The target is the bacterial ATP-dependent Clp protease adaptor protein ClpS.

Target sequence: MGIGFEVEVEKDVQTYIPAKVVVYNDDWHTFEEVIYQIMKAIKCDLETAQNLTWEIHTKGKAVVYEGDFEEALKVANILEEIDLSVEIIL

Starting nanobody, numbered sequentially along the chain: QWQLVESGGGLVQAGGSLRLSCTASGFTASTAVMGWYRQTAGNEREWVAFILIFGHLFYADSVKGRFTISRDNAKNTVYLQMNSLKPEDTAVYYCAATKNLTTANYHWGQGTPVTVSS

This is the structural model for those sequences.
């Protein structure tokens, strides 16, 4: 007497590639437009966007997103809609 | 033609207070990022306190809890209230304003000296 069923659990293997999205400062964007574009790109509140923009201003750059590479590409594309200088670091 | 006129600097004993004022002309203060830098002899200017157009405030770690920045839109003026002053706060204080992401395009006041005696 045997009831040996193997329950196959489907493995959901997805490739996760950690990535950082870096925004660099420049001499032609305004604070206001950068703040709003960061809010759009990473769906953050005004306070977070102001903190990141202040970091770009004072430090020359900031990591505005850390996460999956596919999402980082979407974030970078939105930031580049207004021609921000963006780098993805793996 | 943006202009920034500072006042309120001087000599004060350690533990004392001063209030710096910066009156803007040629633009509306609330439309710009405005604040204060300071500079000691032989060193680069360092930012001290800033107020952003949406009212968010930033303070350097060395002044947090002692300095307060504010803006009076009716007077087109930004203030720096400096309390619990220390000898290391001795510097020339510069009002600065920009709309730009980079620090390279600041408009600067002429500077107001602050000396804190021990």
């Amino acid at each position: 007497m045997g009831i040996g069923f193997e329950v196959e659990v489907e493995k959901d293997v997805q490739t996760y590639i950690p990535a950082k999205v870096v925004v660099y400062n420049d001499d032609w964007h305004t604070f206001e437009e950068v703040i709003y574009q960061i809010m759009k790109a990473i769906k953050c509140d005004l306070e977070t966007a102001q903190n990141l923009t202040w970091e770009i201003h004072t430090k020359g750059k900031a990591v505005v997103y850390e996460g999956d590479f596919e999402e980082a590409l979407k974030v970078a594309n939105i930031l580049e809609e207004i021609d921000l200088s963006v780098e993805i670091i793996l | 033609q943006w202009q920034l006129v500072e006042s309120g600097g001087g000599l004060v004993q350690a533990g004392g207070s001063l209030r710096l004022s910066c009156t803007a002309s040629g633009f509306t203060a609330s439309t710009a990022v405005m604040g204060w830098y300071r500079q000691t002899a032989g060193n680069e200017r360092e930012w001290v306190a800033f107020i952003l157009i949406f009212g968010h405030l930033f303070y350097a770690d060395s002044v947090k809890g002692r300095f307060t920045i504010s803006r009076d839109n009716a007077k087109n003026t930004v203030y720096l209230q400096m309390n619990s002053l220390k000898p290391e706060d001795t510097a020339v204080y510069y009002c600065a304003a920009t709309k730009n992401l980079t620090t390279a395009n600041y408009h600067w006041g002429q500077g107001t000296p602050v000396t804190v005696s021990s």

All structures and effects on binding here are computed predictions, not measurements.

The first candidate carries p.Leu57Ala, at a CDR2 leucine with no steady contact to ClpS. The prediction places it below the template, the best design so far. The binder no longer settles into a reliable pose, which the contacts do not explain.

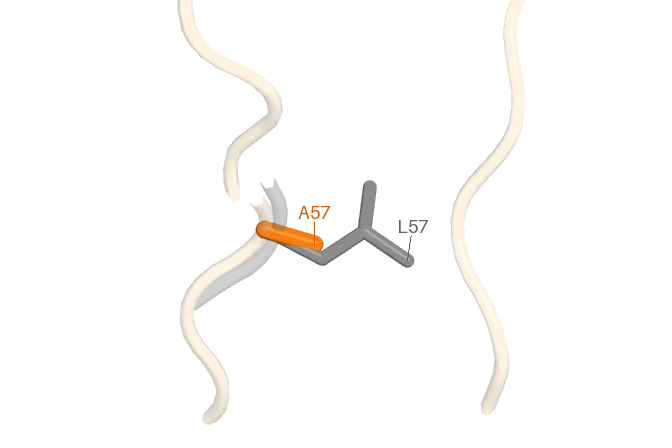
The p.Leu57Ala swap, old side chain gray and new orange, with no target residue (blue in other close-ups) near enough to draw. The close-ups each come from a single predicted structure, whose polar contacts are dashed; some don't hold up in repeat predictions, and the text doesn't count them.

The swap p.Phe58Gly removes a CDR2 ring that lies against the target's Asn51 and Trp54. Predicted binding drops sharply, and the binder's placement becomes uncertain. Glycine probably leaves Trp54 uncovered and may also loosen the binder's backbone.

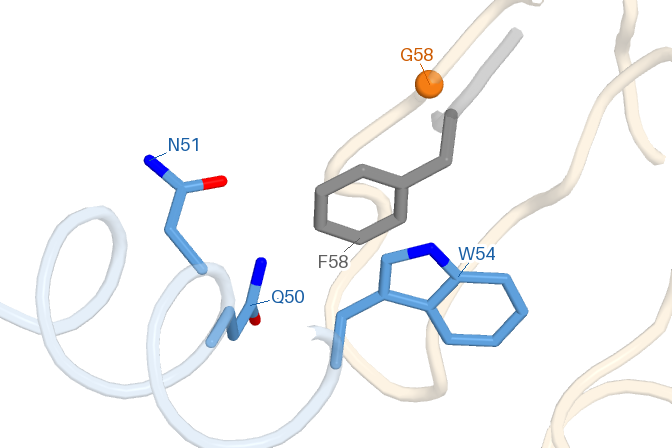
The p.Phe58Gly swap beside target Gln50, Asn51 and Trp54.

In CDR3, p.Thr98Asp replaces a threonine that only grazes the target's Phe31 and His57. Relative to the template, this is expected to be a much poorer binder. No dependable pose emerges, perhaps because a carboxylate is costly to shield from water beside a phenyl ring.

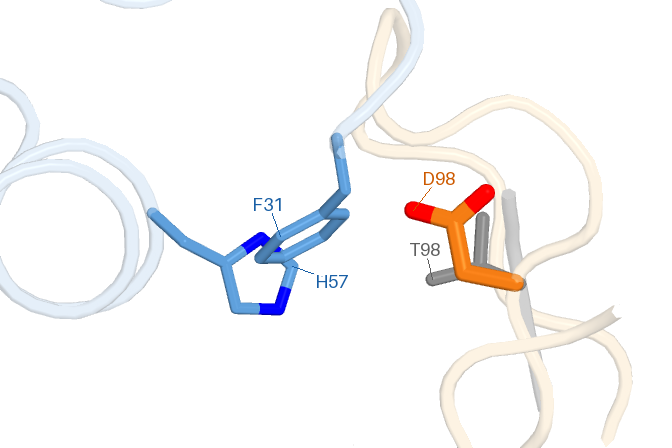
The p.Thr98Asp variant laid onto the template's pose, with target Phe31 and His57.

With p.Leu101Ser, the change falls on a CDR3 leucine that nestles among the target's Asn25, His29, Val34 and Ile56, while its backbone hydrogen-bonds to His29 and His57. The candidate is computed to rank far below the template, with no clear docking position. Serine is presumably too small and polar to fill this partly hydrophobic pocket.

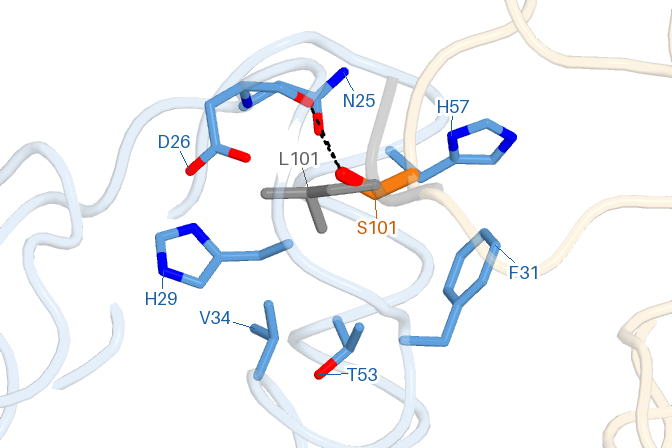
The p.Leu101Ser swap among target Asn25, His29, Val34 and His57.

The swap p.Thr98Ser takes just a methyl group from the threonine that brushes the target's Phe31 and His57. Modelled binding drops, and the pose is uncertain. Such light contacts hardly explain this, though threonine's branched side chain may help hold CDR3 in shape.

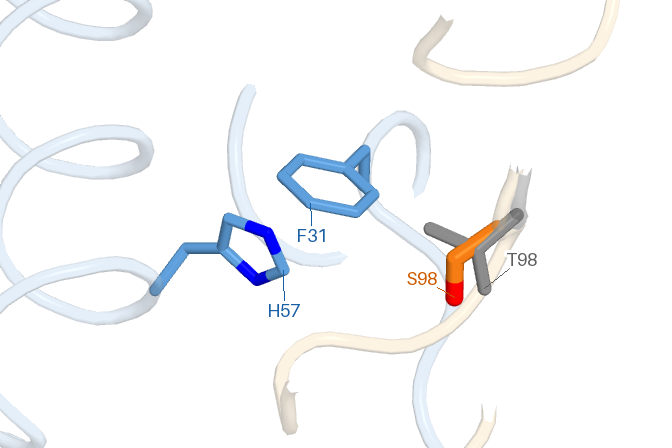
The p.Thr98Ser swap near target Phe31 and His57.

Two CDR3 swaps come together in p.Lys99Asn and p.Tyr106Phe. The lysine pairs backbone to backbone with target Phe31, and the tyrosine both leans on and hydrogen-bonds to target His57. The pair is predicted to make a much poorer binder, without a trustworthy pose. Losing the tyrosine hydroxyl is a plausible cause, but the two effects cannot be separated.

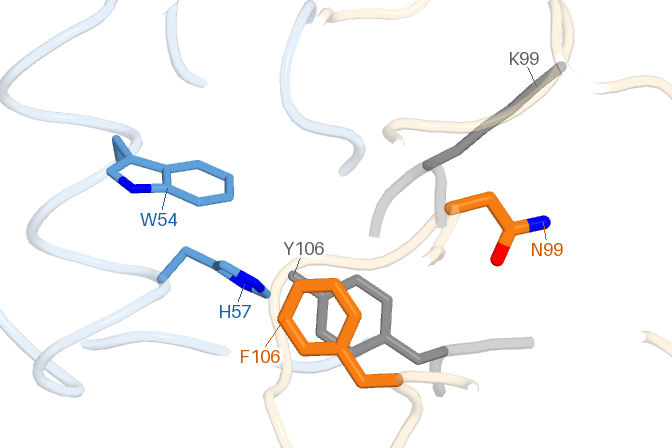
The p.Lys99Asn and p.Tyr106Phe swaps with target Trp54 and His57.

The swap p.Leu101Arg puts a long, charged side chain where leucine meets the target's Asn25, His29, Val34 and Ile56. The calculation places it below the template and leaves its contacts unresolved. The guanidinium group probably fits poorly where a compact hydrocarbon sits.

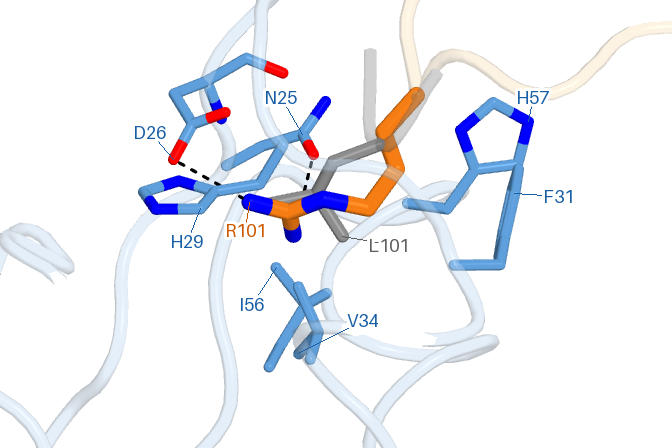
The p.Leu101Arg swap among target Asn25, Asp26, Val34 and Ile56.

In the same pocket, p.Leu101Asn offers the target's Val34 and Ile56 an amide of roughly leucine's size. Predicted binding falls steeply, and no convincing pose remains. Similar bulk seems insufficient without nonpolar character.

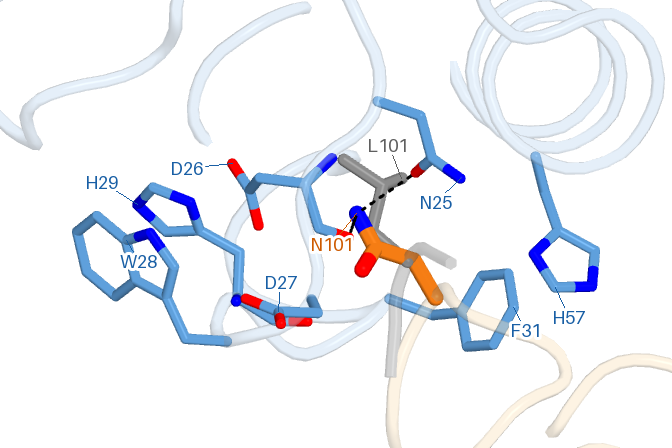
The p.Leu101Asn swap near target Asn25, Asp26, His29 and His57.

Back in CDR2, p.His56Asn replaces a histidine that rests on the target's Glu47 and Gln50 and hydrogen-bonds to Asn51. This is expected to make a better binder, and it becomes the template. Asn56 keeps those contacts and adds hydrogen bonds to Gln50 and the Glu47 backbone, so the smaller amide appears to suit this polar helix face. Elsewhere, the binder's Phe54 backbone bonds to target Gln50, and its Thr102 gains a hydrogen bond to target Asp27 while ceasing to pack against Asp26.

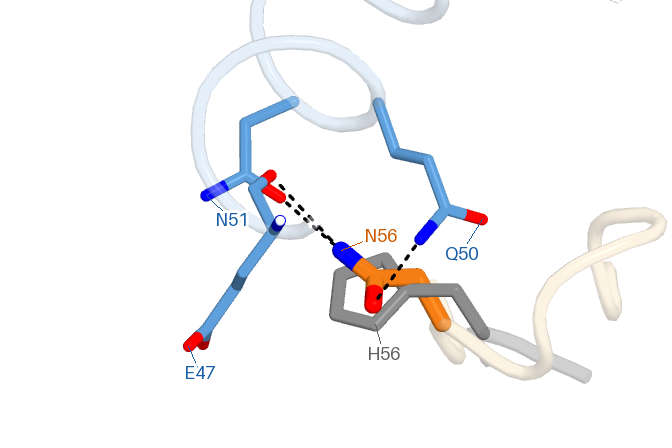
The p.His56Asn swap against target Glu47, Gln50 and Asn51.

On this template, p.Leu101Lys replaces the leucine lying against the target's Asn25, Val34 and Ile56. The prediction puts it far below the template, with no settled pose. Burying a charge is the likely penalty, although the contacts do not say why lysine seems to cost more than arginine.

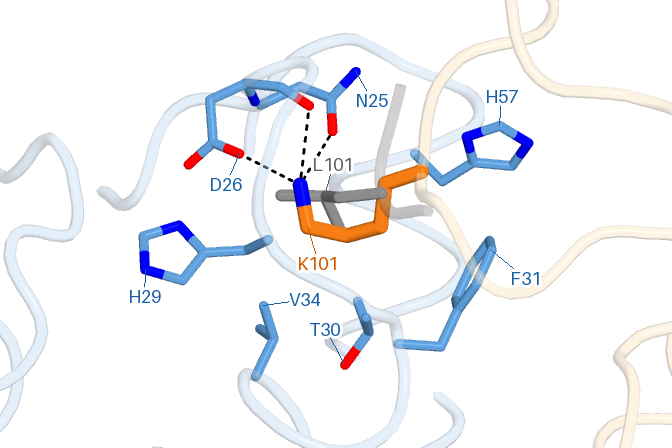
The p.Leu101Lys swap among target Asn25, His29, Phe31 and Val34.

The swap p.Phe58Leu trades the ring touching the target's Asn51 and Trp54 for an aliphatic side chain. Computed binding stays about level, and the template is kept. Leu58 lets go of Asn51 but still covers Trp54, suggesting that this position needs a side chain against the indole, though not necessarily an aromatic one.

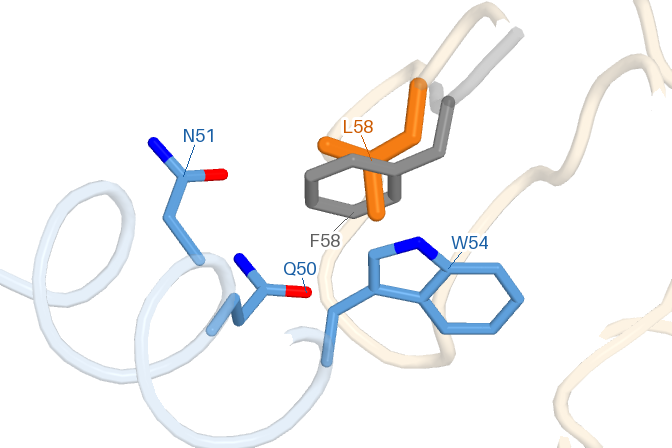
The p.Phe58Leu swap beside target Gln50, Asn51 and Trp54.

In CDR1, p.Val33Met lengthens a residue that touches the target's Phe31. Relative to the template, it is modelled as a poorer binder. Yet methionine reaches target Trp54 and His57 as well as Phe31, and the binder's Thr102 regains its packing against target Asp26. The added contacts do not explain the loss; crowding, or the cost of ordering a flexible chain, might.

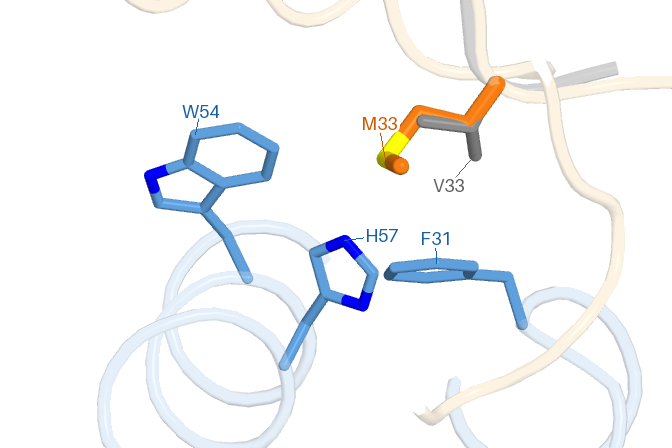
The p.Val33Met swap facing target Phe31, Trp54 and His57.

The swap p.Thr102Ile alters a CDR3 threonine that sits against the target's Asp27 and hydrogen-bonds to it. Its predicted rank is below the template. Isoleucine still touches Asp27 but has no hydroxyl to offer the carboxylate, which probably matters at this acidic loop. The binder's Asn56 also loses its hold on target Glu47 and its hydrogen bond to Gln50.

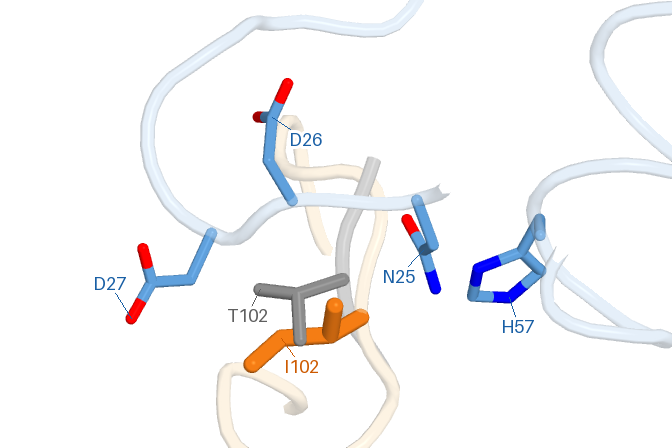
The p.Thr102Ile swap near target Asn25, Asp26, Asp27 and His57.

The next candidate combines p.Asn100Arg and p.Thr102Ser in CDR3. The asparagine only skims the target's His29, Thr30, Phe31 and His57, while the threonine bonds to Asp27. Predicted binding rises, and both swaps enter the template. Arg100 hydrogen-bonds to the backbone of target Trp28, and Ser102 keeps the Asp27 contacts while adding a backbone-to-backbone bond with target Asp26. Positive charge near two aspartates may help, as may a less hindered hydroxyl, but neither swap can be credited alone.

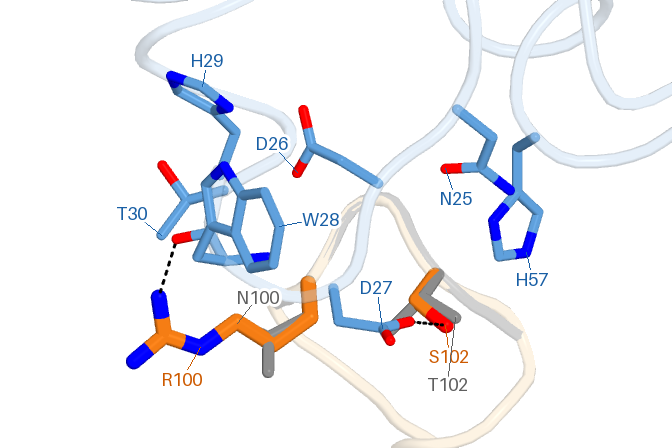
The p.Asn100Arg and p.Thr102Ser swaps along target Asp26, Asp27, Trp28 and His29.

Pairing p.Phe58Leu with p.Arg100Asn changes both the ring on the target's Asn51 and Trp54 and the arginine bonded to its Trp28. The result is expected to bind more poorly than the template. Leu58 touches only Trp54, Asn100 contacts target Asp27 and bonds to its backbone, and the binder's Leu101 picks up packing against target His29. Since p.Phe58Leu alone is about neutral on the previous template, losing arginine is the likelier cause.

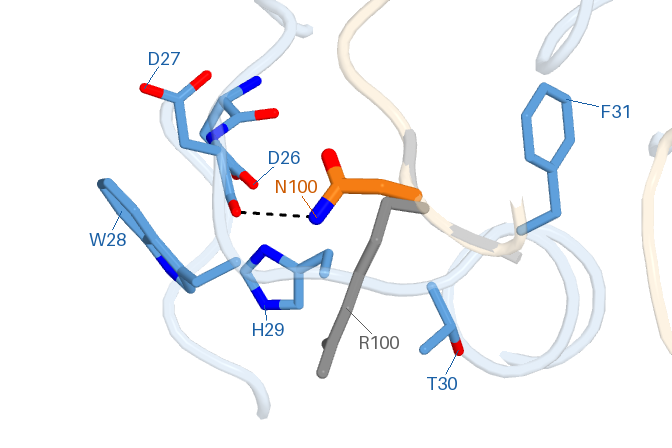
The p.Arg100Asn swap near target Asp27, Trp28, His29 and Thr30.

Another pair is p.Phe54Met and p.Arg100Gly. The CDR2 phenylalanine lies across the target's Ile35, Tyr36, Leu46 and Gln50, and the arginine holds the Trp28 backbone. The calculation places this candidate far below the template. Met54 retains only Tyr36 and Leu46, and Gly100 scarcely reaches the target. The binder's Ile53, Leu101 and Thr103 lose target Glu32, Val34 and His57 respectively, though Leu101 gains Phe31. Both loops seem less well seated, and either swap could be responsible.

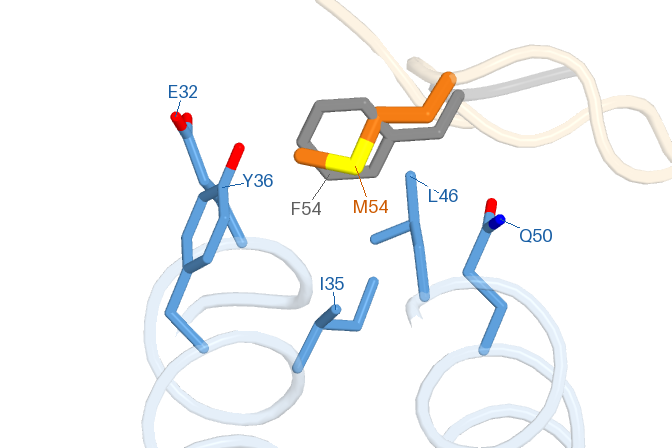
The p.Phe54Met swap against target Ile35, Tyr36, Leu46 and Gln50.

The swap p.Phe58Gln puts an amide in place of the ring that meets the target's Asn51 and Trp54. Predicted binding rises greatly, and this becomes the template. Gln58 still lies against Trp54 and now hydrogen-bonds to Asn51. The binder's Asn56 also gains a hydrogen bond to target Glu47, and its Leu101 packs against target His29. Glutamine appears to satisfy both neighbours, where phenylalanine and leucine offer only packing and glycine offers nothing.

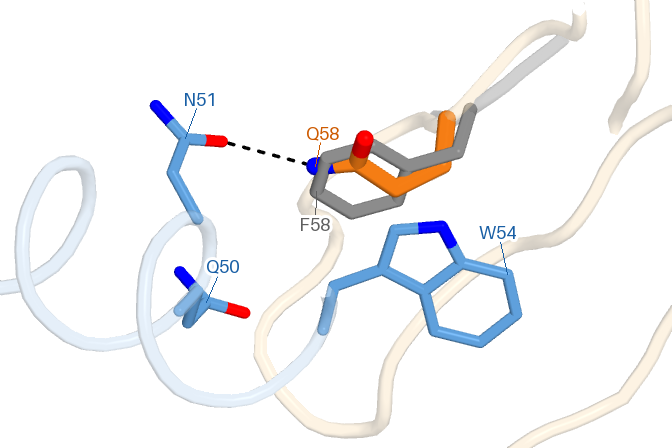
The p.Phe58Gln swap beside target Gln50, Asn51 and Trp54.

The best design overall carries p.His56Asn, p.Phe58Gln, p.Asn100Arg and p.Thr102Ser. It is predicted to bind far better than the starting nanobody, with a confidently modelled interface.

Final sequence: QWQLVESGGGLVQAGGSLRLSCTASGFTASTAVMGWYRQTAGNEREWVAFILIFGNLQYADSVKGRFTISRDNAKNTVYLQMNSLKPEDTAVYYCAATKRLSTANYHWGQGTPVTVSS

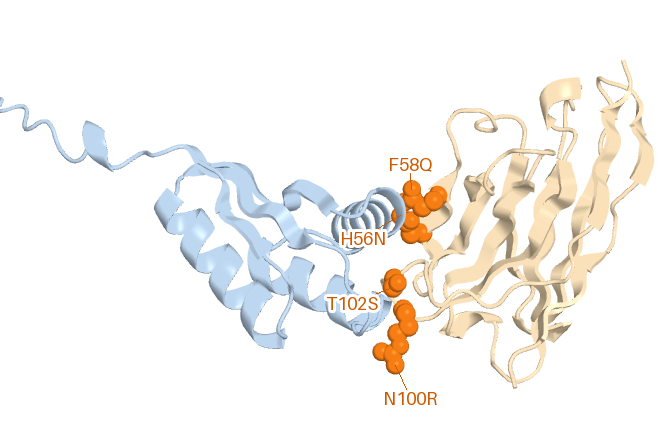
The final complex, with the target pale blue, the binder pale orange and the side chains that differ from the start as orange spheres.

Against ClpS, the predictions favor hydrophobic anchors with well-matched hydrogen bonds around them. In CDR3 they favor leucine at 101, against target Val34 and Ile56, over every polar or charged replacement tried. Beside it, they favor arginine at 100 together with a small hydroxyl side chain at 102, engaging the target loop from Asp26 to Trp28. In CDR2 they favor amides at 56 and 58 along the target helix bearing Glu47, Gln50 and Asn51, with residue 58 long enough to cover Trp54.

The binder's Trp47, Phe50 and Leu52 also surround target Trp54, but are untested. Its Phe54 and Tyr106 look worth keeping, though each is changed only alongside another swap. The predictions argue against glycine at binder position 58, isoleucine at 102 and methionine at 33. They also urge care with the binder's Leu57 and Thr98, where swaps cost predicted binding despite little or no contact with the target.